# A nanobody against an EexN family lipoprotein

The target is an EexN family lipoprotein from Gammaproteobacteria.

Target sequence: MTVRTLTSIAVLVALASASACSNRRIYEASHQNRLQECEKLADSQRQTCKAEYSESYDEYRRRLEAEK

Starting nanobody: DVQLVESGGGSVQAGGSLRLSCAASGKVLALYAMGWFRQAPGKEREGVAAGRRSGGITYYADSVKGRFTVSLDNAENTVYLQMNSLKPEDTALYYCAARREPAPFPFAEEKFNYWGQGTQVTVSS

A model of the two together, with the target as the first chain:
Amino acid sequence: MTVRTLTSIAVLVALASASACSNRRIYEASHQNRLQECEKLADSQRQTCKAEYSESYDEYRRRLEAEK
Amino acid sequence: DVQLVESGGGSVQAGGSLRLSCAASGKVLALYAMGWFRQAPGKEREGVAAGRRSGGITYYADSVKGRFTVSLDNAENTVYLQMNSLKPEDTALYYCAARREPAPFPFAEEKFNYWGQGTQVTVSS
């Protein structure tokens, strides 16, 4: 393998890794914002609100992959 | 791609009980939550009870807490609504519904992707 080939593979791996981290970060930030908004609700509603945003990114990905 | 079929509706006297069932078929593994809405004549449709497919998490409208119990059987892809201590104001057409995503609140109707045709519940005084 040439230096260009190794460099290209490393760049592709880095870009794929950055994209996966970005999707995870966007998902987690969105859920964190929703969870913070849940804290503003009355006690009776807060638990229900928090439960809606309790699915981790990994669980979410597994659920979507299961339909393939 | 997902079909919902309700059953178990009927007529009972106040104080009675009924159990509704909703069988889901098709691409059910991606579903996030399933549950029940109801619509009385001349009123807007309202959320009643719902459950997440994972985590054992359930949600209830205040008007039915303590009287209704929702449960999910993931092996059978079926959601149940056990309705106890029924009142005339529970009279409505009950719809099964399912969604693939979290929602800003559990009964955000516009987030529910799939709907059954409804089963009538009538509670006489």

The site is largely helical. It includes the target's Thr48, Ala51, Glu52 and Tyr53, the loop residues Ser54 and Glu55, and a later helical stretch from Arg63 to Glu67. All structures and binding outcomes here come from computation, and none has been measured. Residues are numbered sequentially along each chain, not by an antibody scheme, and every edit is to the binder.

1. The first candidate combines Y32F and S54H. The binder's Tyr32, in CDR1, hydrogen-bonds to the target's Glu52 backbone and rests against Glu55 and Arg63, while its Ser54, in CDR2, makes no lasting contact. The variant is predicted to gain affinity, and both edits are carried forward. Phe32 packs against all of those target residues, binder Pro102 gains contact with Glu52, and His54 stays unengaged. The ring may matter more than its hydroxyl, though neither edit is tested alone.

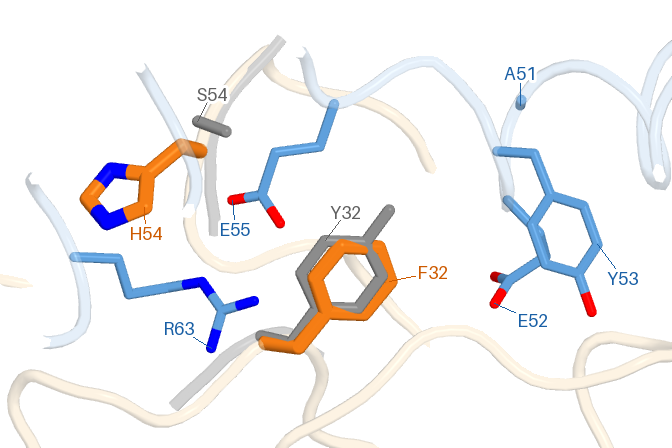
The Y32F and S54H candidate near target Glu52, Glu55 and Arg63, with old side chains in gray, new ones in orange and target residues in blue. Throughout, dashed lines are the polar contacts of just the one model drawn; the text counts only contacts that most of the models share.

2. Y59N replaces a CDR2 tyrosine that lies against the target's Thr48, Ala51 and Glu52 and hydrogen-bonds to Glu52. With Y59N, the binder likely ranks below the best design so far. Asn59 makes only a hydrogen bond to Thr48, and binder Arg52 trades its hydrogen bonds for packing and a salt bridge to target Glu52. These apparently do not replace the tyrosine's broad surface and reach.

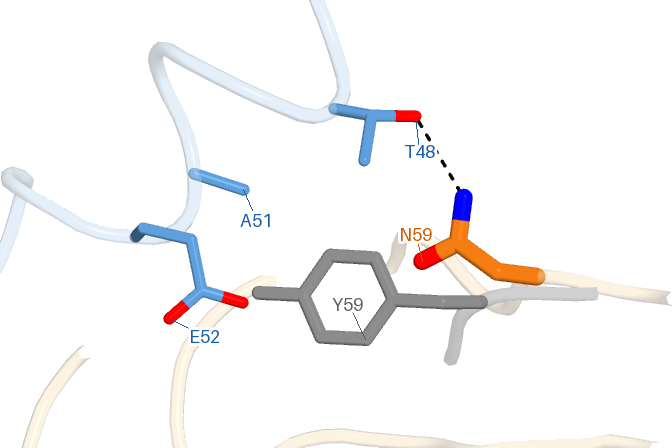
Y59N beside target Thr48, Ala51 and Glu52.

3. F105Y adds a hydroxyl to a CDR3 ring that has no stable target contact. The edit has essentially no effect on predicted binding and is not kept. Tyr105 is equally unengaged, which probably explains the indifference.

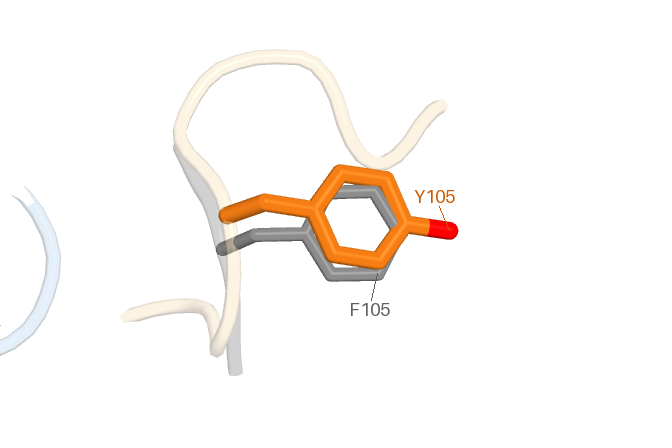
F105Y, with no target residue close enough to be drawn.

4. K27N and F32Y both alter CDR1, where Lys27 grazes the target's Glu67 and Phe32 covers Glu52, Glu55 and Arg63. The variant is expected to lose much of its affinity. It has no reliable modelled placement, so no contacts explain the loss. Since the starting design binds in the model with Tyr32, the restored hydroxyl alone is an unlikely explanation.

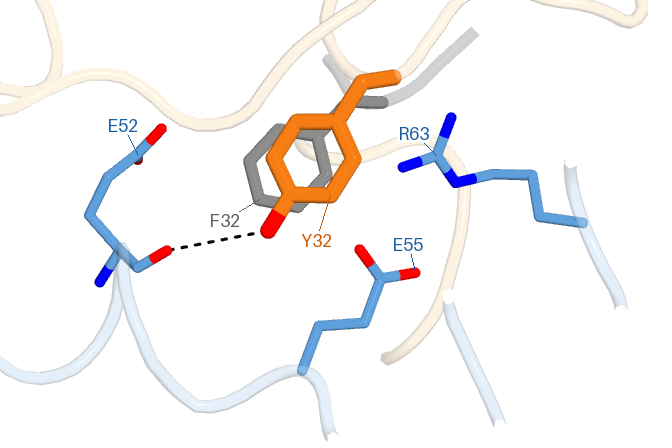
F32Y beside target Glu52, Glu55 and Arg63.

5. A103S changes a CDR3 alanine whose backbone hydrogen-bonds to the target's Glu52 and Tyr53. With A103S, the binder likely ranks above the best design so far, and the edit is retained. Ser103 keeps only the backbone bond to Glu52, but binder Pro104 now meets Tyr53 and Phe105 meets Leu41. The benefit seems indirect, with the loop settling so that its neighbouring residues reach the target.

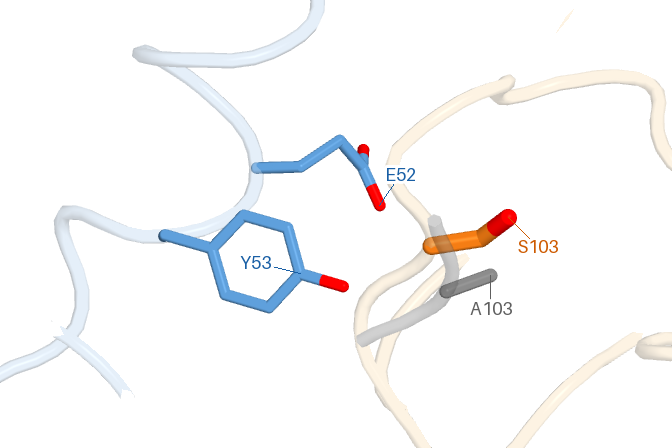
A103S beside target Glu52 and Tyr53.

6. L29R and R100G come together. Leu29, in CDR1, packs against the target's Ala66 and Glu67 and bonds to Glu67 through its backbone, while the backbone of CDR3 Arg100 bonds to Arg63. The pair greatly weakens predicted binding. Arg29 only brushes Arg63 and Glu67, Gly100 disengages, and binder Lys27 and Ala30 lose contacts with Glu67. Lost leucine packing or added glycine flexibility could each loosen this end of the interface.

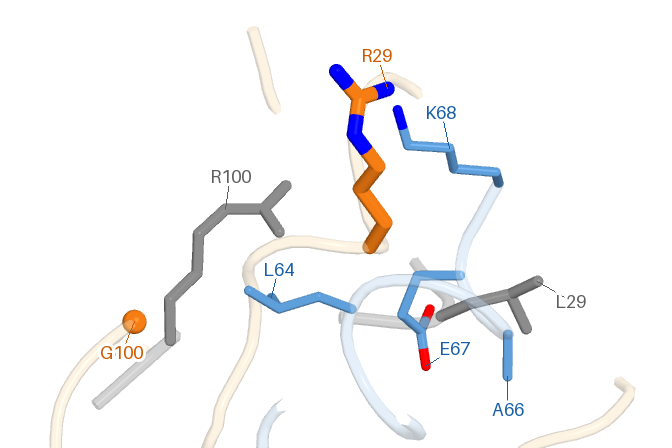
L29R and R100G near target Leu64, Ala66, Glu67 and Lys68.

7. F32H and Y59R replace aromatic residues that both touch the target's Glu52, with Tyr59 also resting on Thr48. The variant is predicted to lose affinity heavily, and no dependable complex emerges. Arginine might seem a natural partner for glutamate, but this pairing suggests that polar groups are a poor exchange for the original rings.

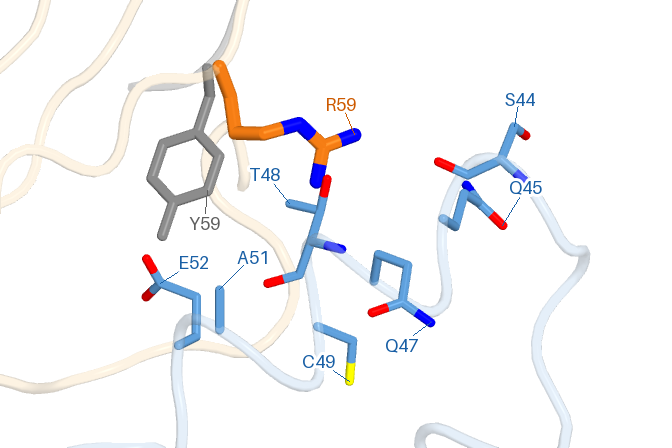
Y59R overlaid on the earlier design's pose, near target Thr48, Ala51 and Glu52.

8. F32N and Y59N put small amides at the same positions, removing the Phe32 ring from the target's Glu52, Glu55 and Arg63 and the Tyr59 ring from Thr48 and Glu52. The binder likely ranks far below the best design so far, and its position on the target is uncertain. Y59N alone is already unfavorable, and shrinking Phe32 plausibly compounds the loss.

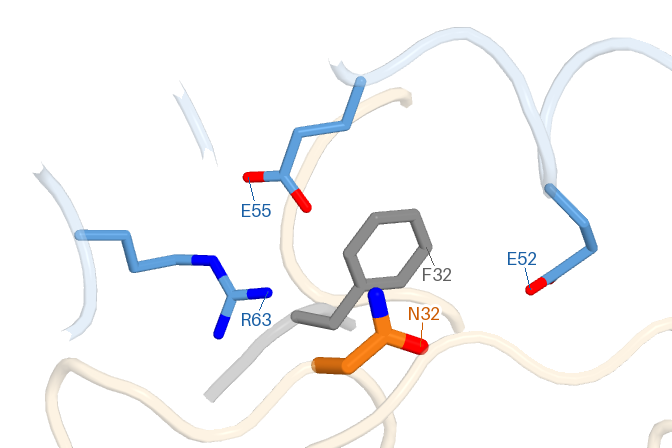
F32N beside target Glu52, Glu55 and Arg63.

9. P104M and P106V replace two CDR3 prolines, the first touching the target's Tyr53 and the second Thr48 and Glu52. The pair improves predicted binding and is carried forward. Met104 lies against Arg34, Glu37, Cys49 and Tyr53 and makes a backbone hydrogen bond to Tyr53. Val106 preserves the proline's contacts, and binder Phe105 adds Gln45. A long, flexible nonpolar side chain appears to fill space that proline cannot reach, although the two edits' contributions are not separated.

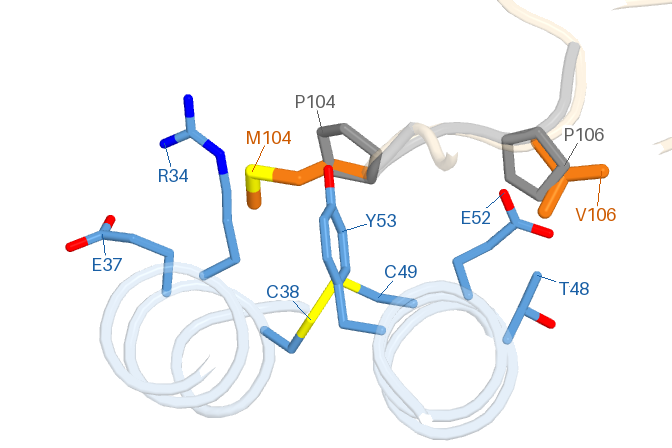
P104M and P106V among target Arg34, Glu37, Thr48, Cys49, Glu52 and Tyr53.

10. R100Y and P102E alter CDR3, where the Arg100 backbone bonds to the target's Arg63 and Pro102 sits against Glu52 and Tyr53. The variant is expected to lose a great deal of affinity, and its binding geometry is unresolved. Giving up proline's rigidity while placing a negative charge near Glu52 is one possible cause, but Tyr100 may also contribute.

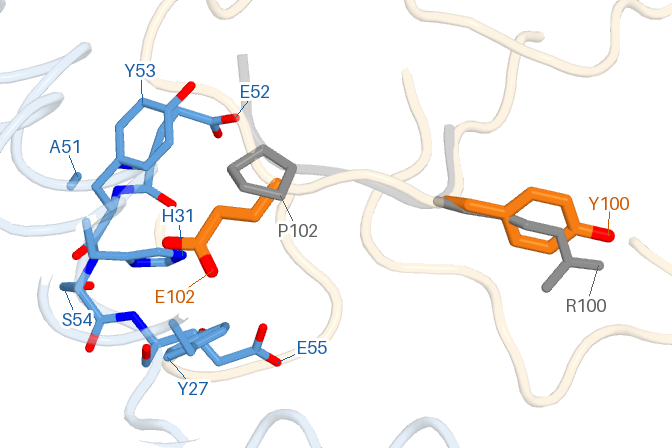
R100Y and P102E overlaid on the earlier design's pose, near target His31, Glu52, Tyr53 and Glu55.

11. F105Y returns, together with E110D. Phe105 now touches the target's Leu41 and Gln45, whereas Glu110, also in CDR3, has no persistent partner. The binder likely ranks alongside the best design so far, which stays unchanged. Tyr105 makes the same contacts and Asp110 makes none, suggesting that either ring serves at position 105.

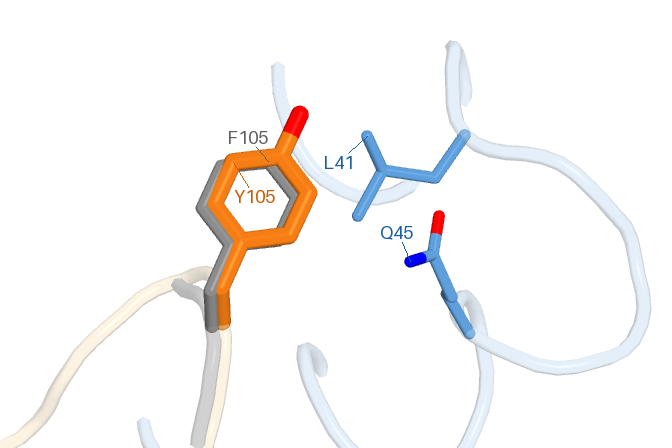
F105Y beside target Leu41 and Gln45.

12. F32N and Y59W shrink the side chain facing the target's Glu52, Glu55 and Arg63 and enlarge the one facing Thr48 and Glu52. Together they sharply weaken predicted binding, leaving no trustworthy pose. A larger ring at 59 does not rescue Asn32 here, and whether tryptophan alone would be tolerated remains open.

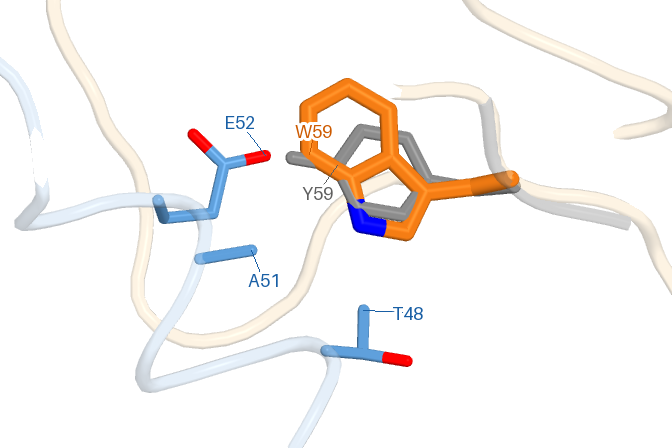
Y59W beside target Thr48, Ala51 and Glu52.

13. P102M replaces only the proline lying against the target's Glu52 and Tyr53. The variant is predicted to suffer a large loss of affinity. Met102 keeps those contacts and adds His31, so the contacts do not explain the result. Proline's restricted backbone may be what holds CDR3 in a suitable shape.

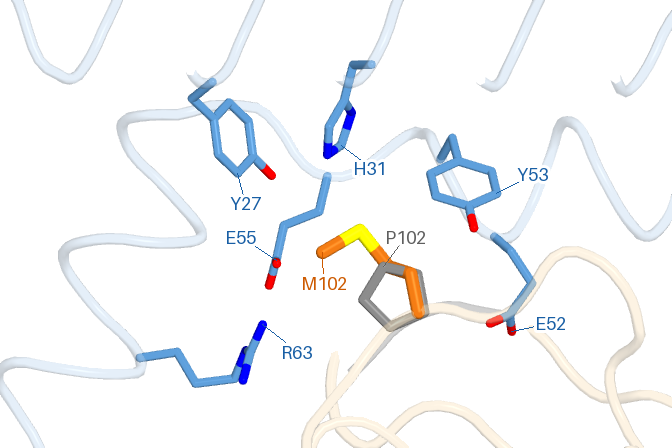
P102M among target Tyr27, His31, Glu52 and Tyr53.

14. A30L and F105R are paired. Ala30, in CDR1, touches the target's Glu67 and bonds to Arg63 through its backbone, while Phe105 rests on Leu41 and Gln45. The binder likely ranks below the best design so far. Leu30 keeps alanine's contacts and adds Leu64, and binder Val28 gains a backbone bond to Glu67, but Arg105 disengages. Losing the ring against nonpolar Leu41 may outweigh the CDR1 gains.

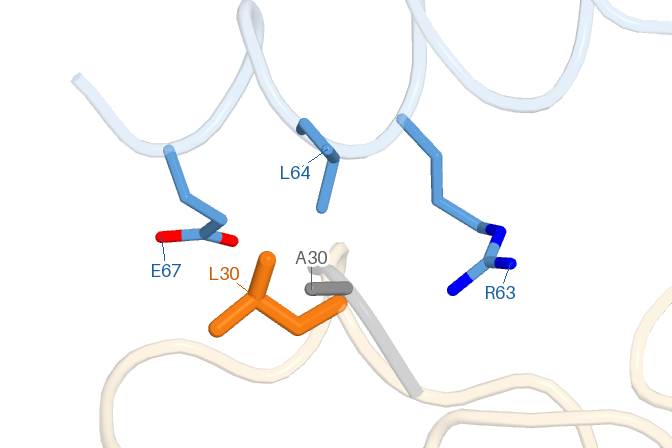
A30L beside target Arg63, Leu64 and Glu67.

15. F32I and P102I put branched side chains in place of the phenylalanine on the target's Glu52, Glu55 and Arg63 and the proline on Glu52 and Tyr53. The edits severely weaken predicted binding, and the nanobody cannot be placed with confidence. Nonpolar character alone seems insufficient, and in view of P102M, removing the proline could account for much of the loss.

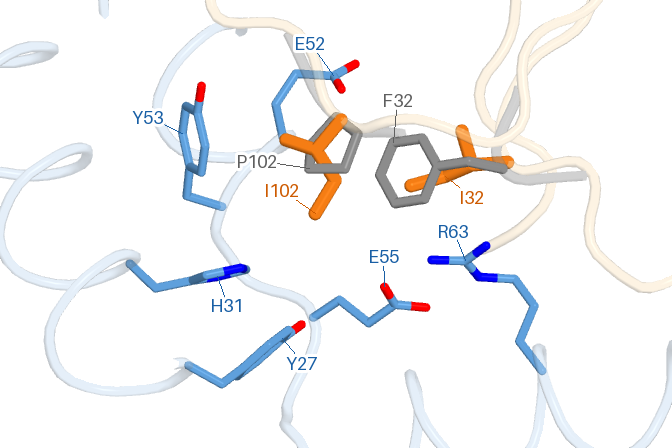
F32I and P102I near target His31, Glu52, Tyr53, Glu55 and Arg63.

16. F32L and F105G remove one ring from the target's Glu52, Glu55 and Arg63 and another from Leu41 and Gln45. The variant is expected to lose affinity by a wide margin. Leu32 reaches only Arg63, and Gly105 has no steady partner. Binder Arg52 shifts a hydrogen bond from target Ser54 to the Glu52 backbone, and Met104 adds Cys38, but these changes apparently cannot offset the lost aromatic surface.

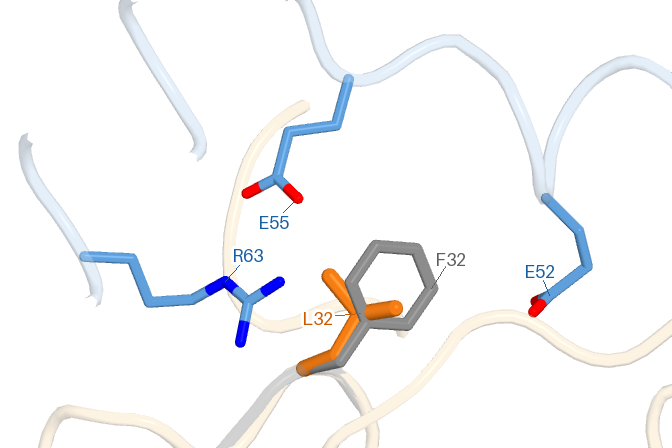
F32L beside target Glu52, Glu55 and Arg63.

17. A33K and R100L change a CDR1 alanine with no regular target contact and the arginine whose backbone bonds to the target's Arg63. The binder likely ranks far below the best design so far. Lys33 forms a salt bridge with Glu52 and Leu100 keeps the backbone bond, but binder Tyr59 stops packing on Glu52 and Phe105 leaves Gln45. Lysine may crowd an already well-surrounded glutamate, or the Arg100 side chain may matter in a way its contacts do not show.

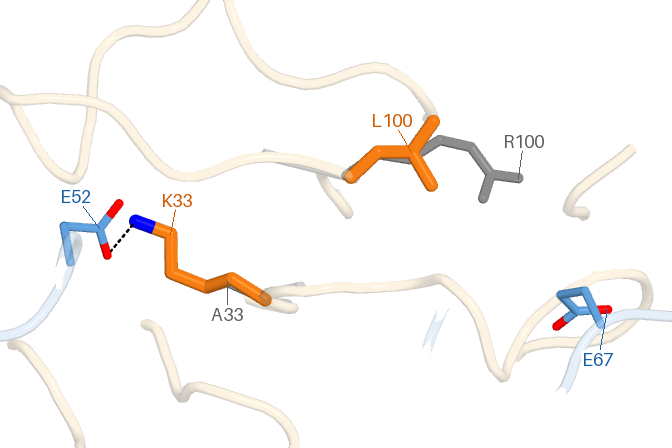
A33K and R100L near target Glu52 and Glu67.

The best design overall is candidate 9, which carries Y32F, S54H, A103S, P104M and P106V. It is predicted to bind far better than the starting nanobody, with moderate confidence in the modelled interface.

Final sequence: DVQLVESGGGSVQAGGSLRLSCAASGKVLALFAMGWFRQAPGKEREGVAAGRRHGGITYYADSVKGRFTVSLDNAENTVYLQMNSLKPEDTALYYCAARREPSMFVFAEEKFNYWGQGTQVTVSS

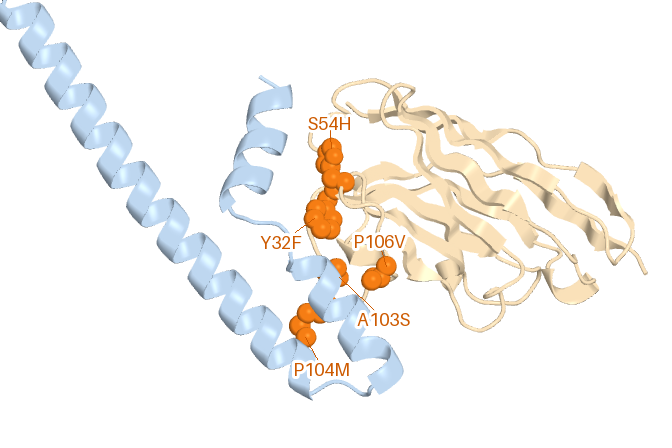
The whole final complex, with the target in pale blue, the binder in pale orange and side chains that differ from the start as orange spheres.

The predictions favor a binder that surrounds the target's Glu52 with phenylalanine at 32, tyrosine at 59, proline at 102 and valine at 106, while binder Arg99 supplies a salt bridge. In CDR3, they favor serine at 103, a long nonpolar side chain at 104 reaching from the target's Tyr53 toward Arg34, and either phenylalanine or tyrosine at 105 against Leu41. The binder's Leu29, Ala30 and Arg100 hold the target's Arg63 to Glu67 stretch, largely through backbone hydrogen bonds, and its Arg52 bonds to Ala51 and Ser54.

The clearest changes to avoid are replacing Pro102 and shrinking Tyr59, each unfavorable as a single edit. Evidence from paired edits also argues against removing the rings at 32 and 105 or replacing Arg100. Extra salt bridges to Glu52 bring no predicted gain where they appear, so this target seems to prefer close packing and a well-shaped CDR3 to additional charge pairing.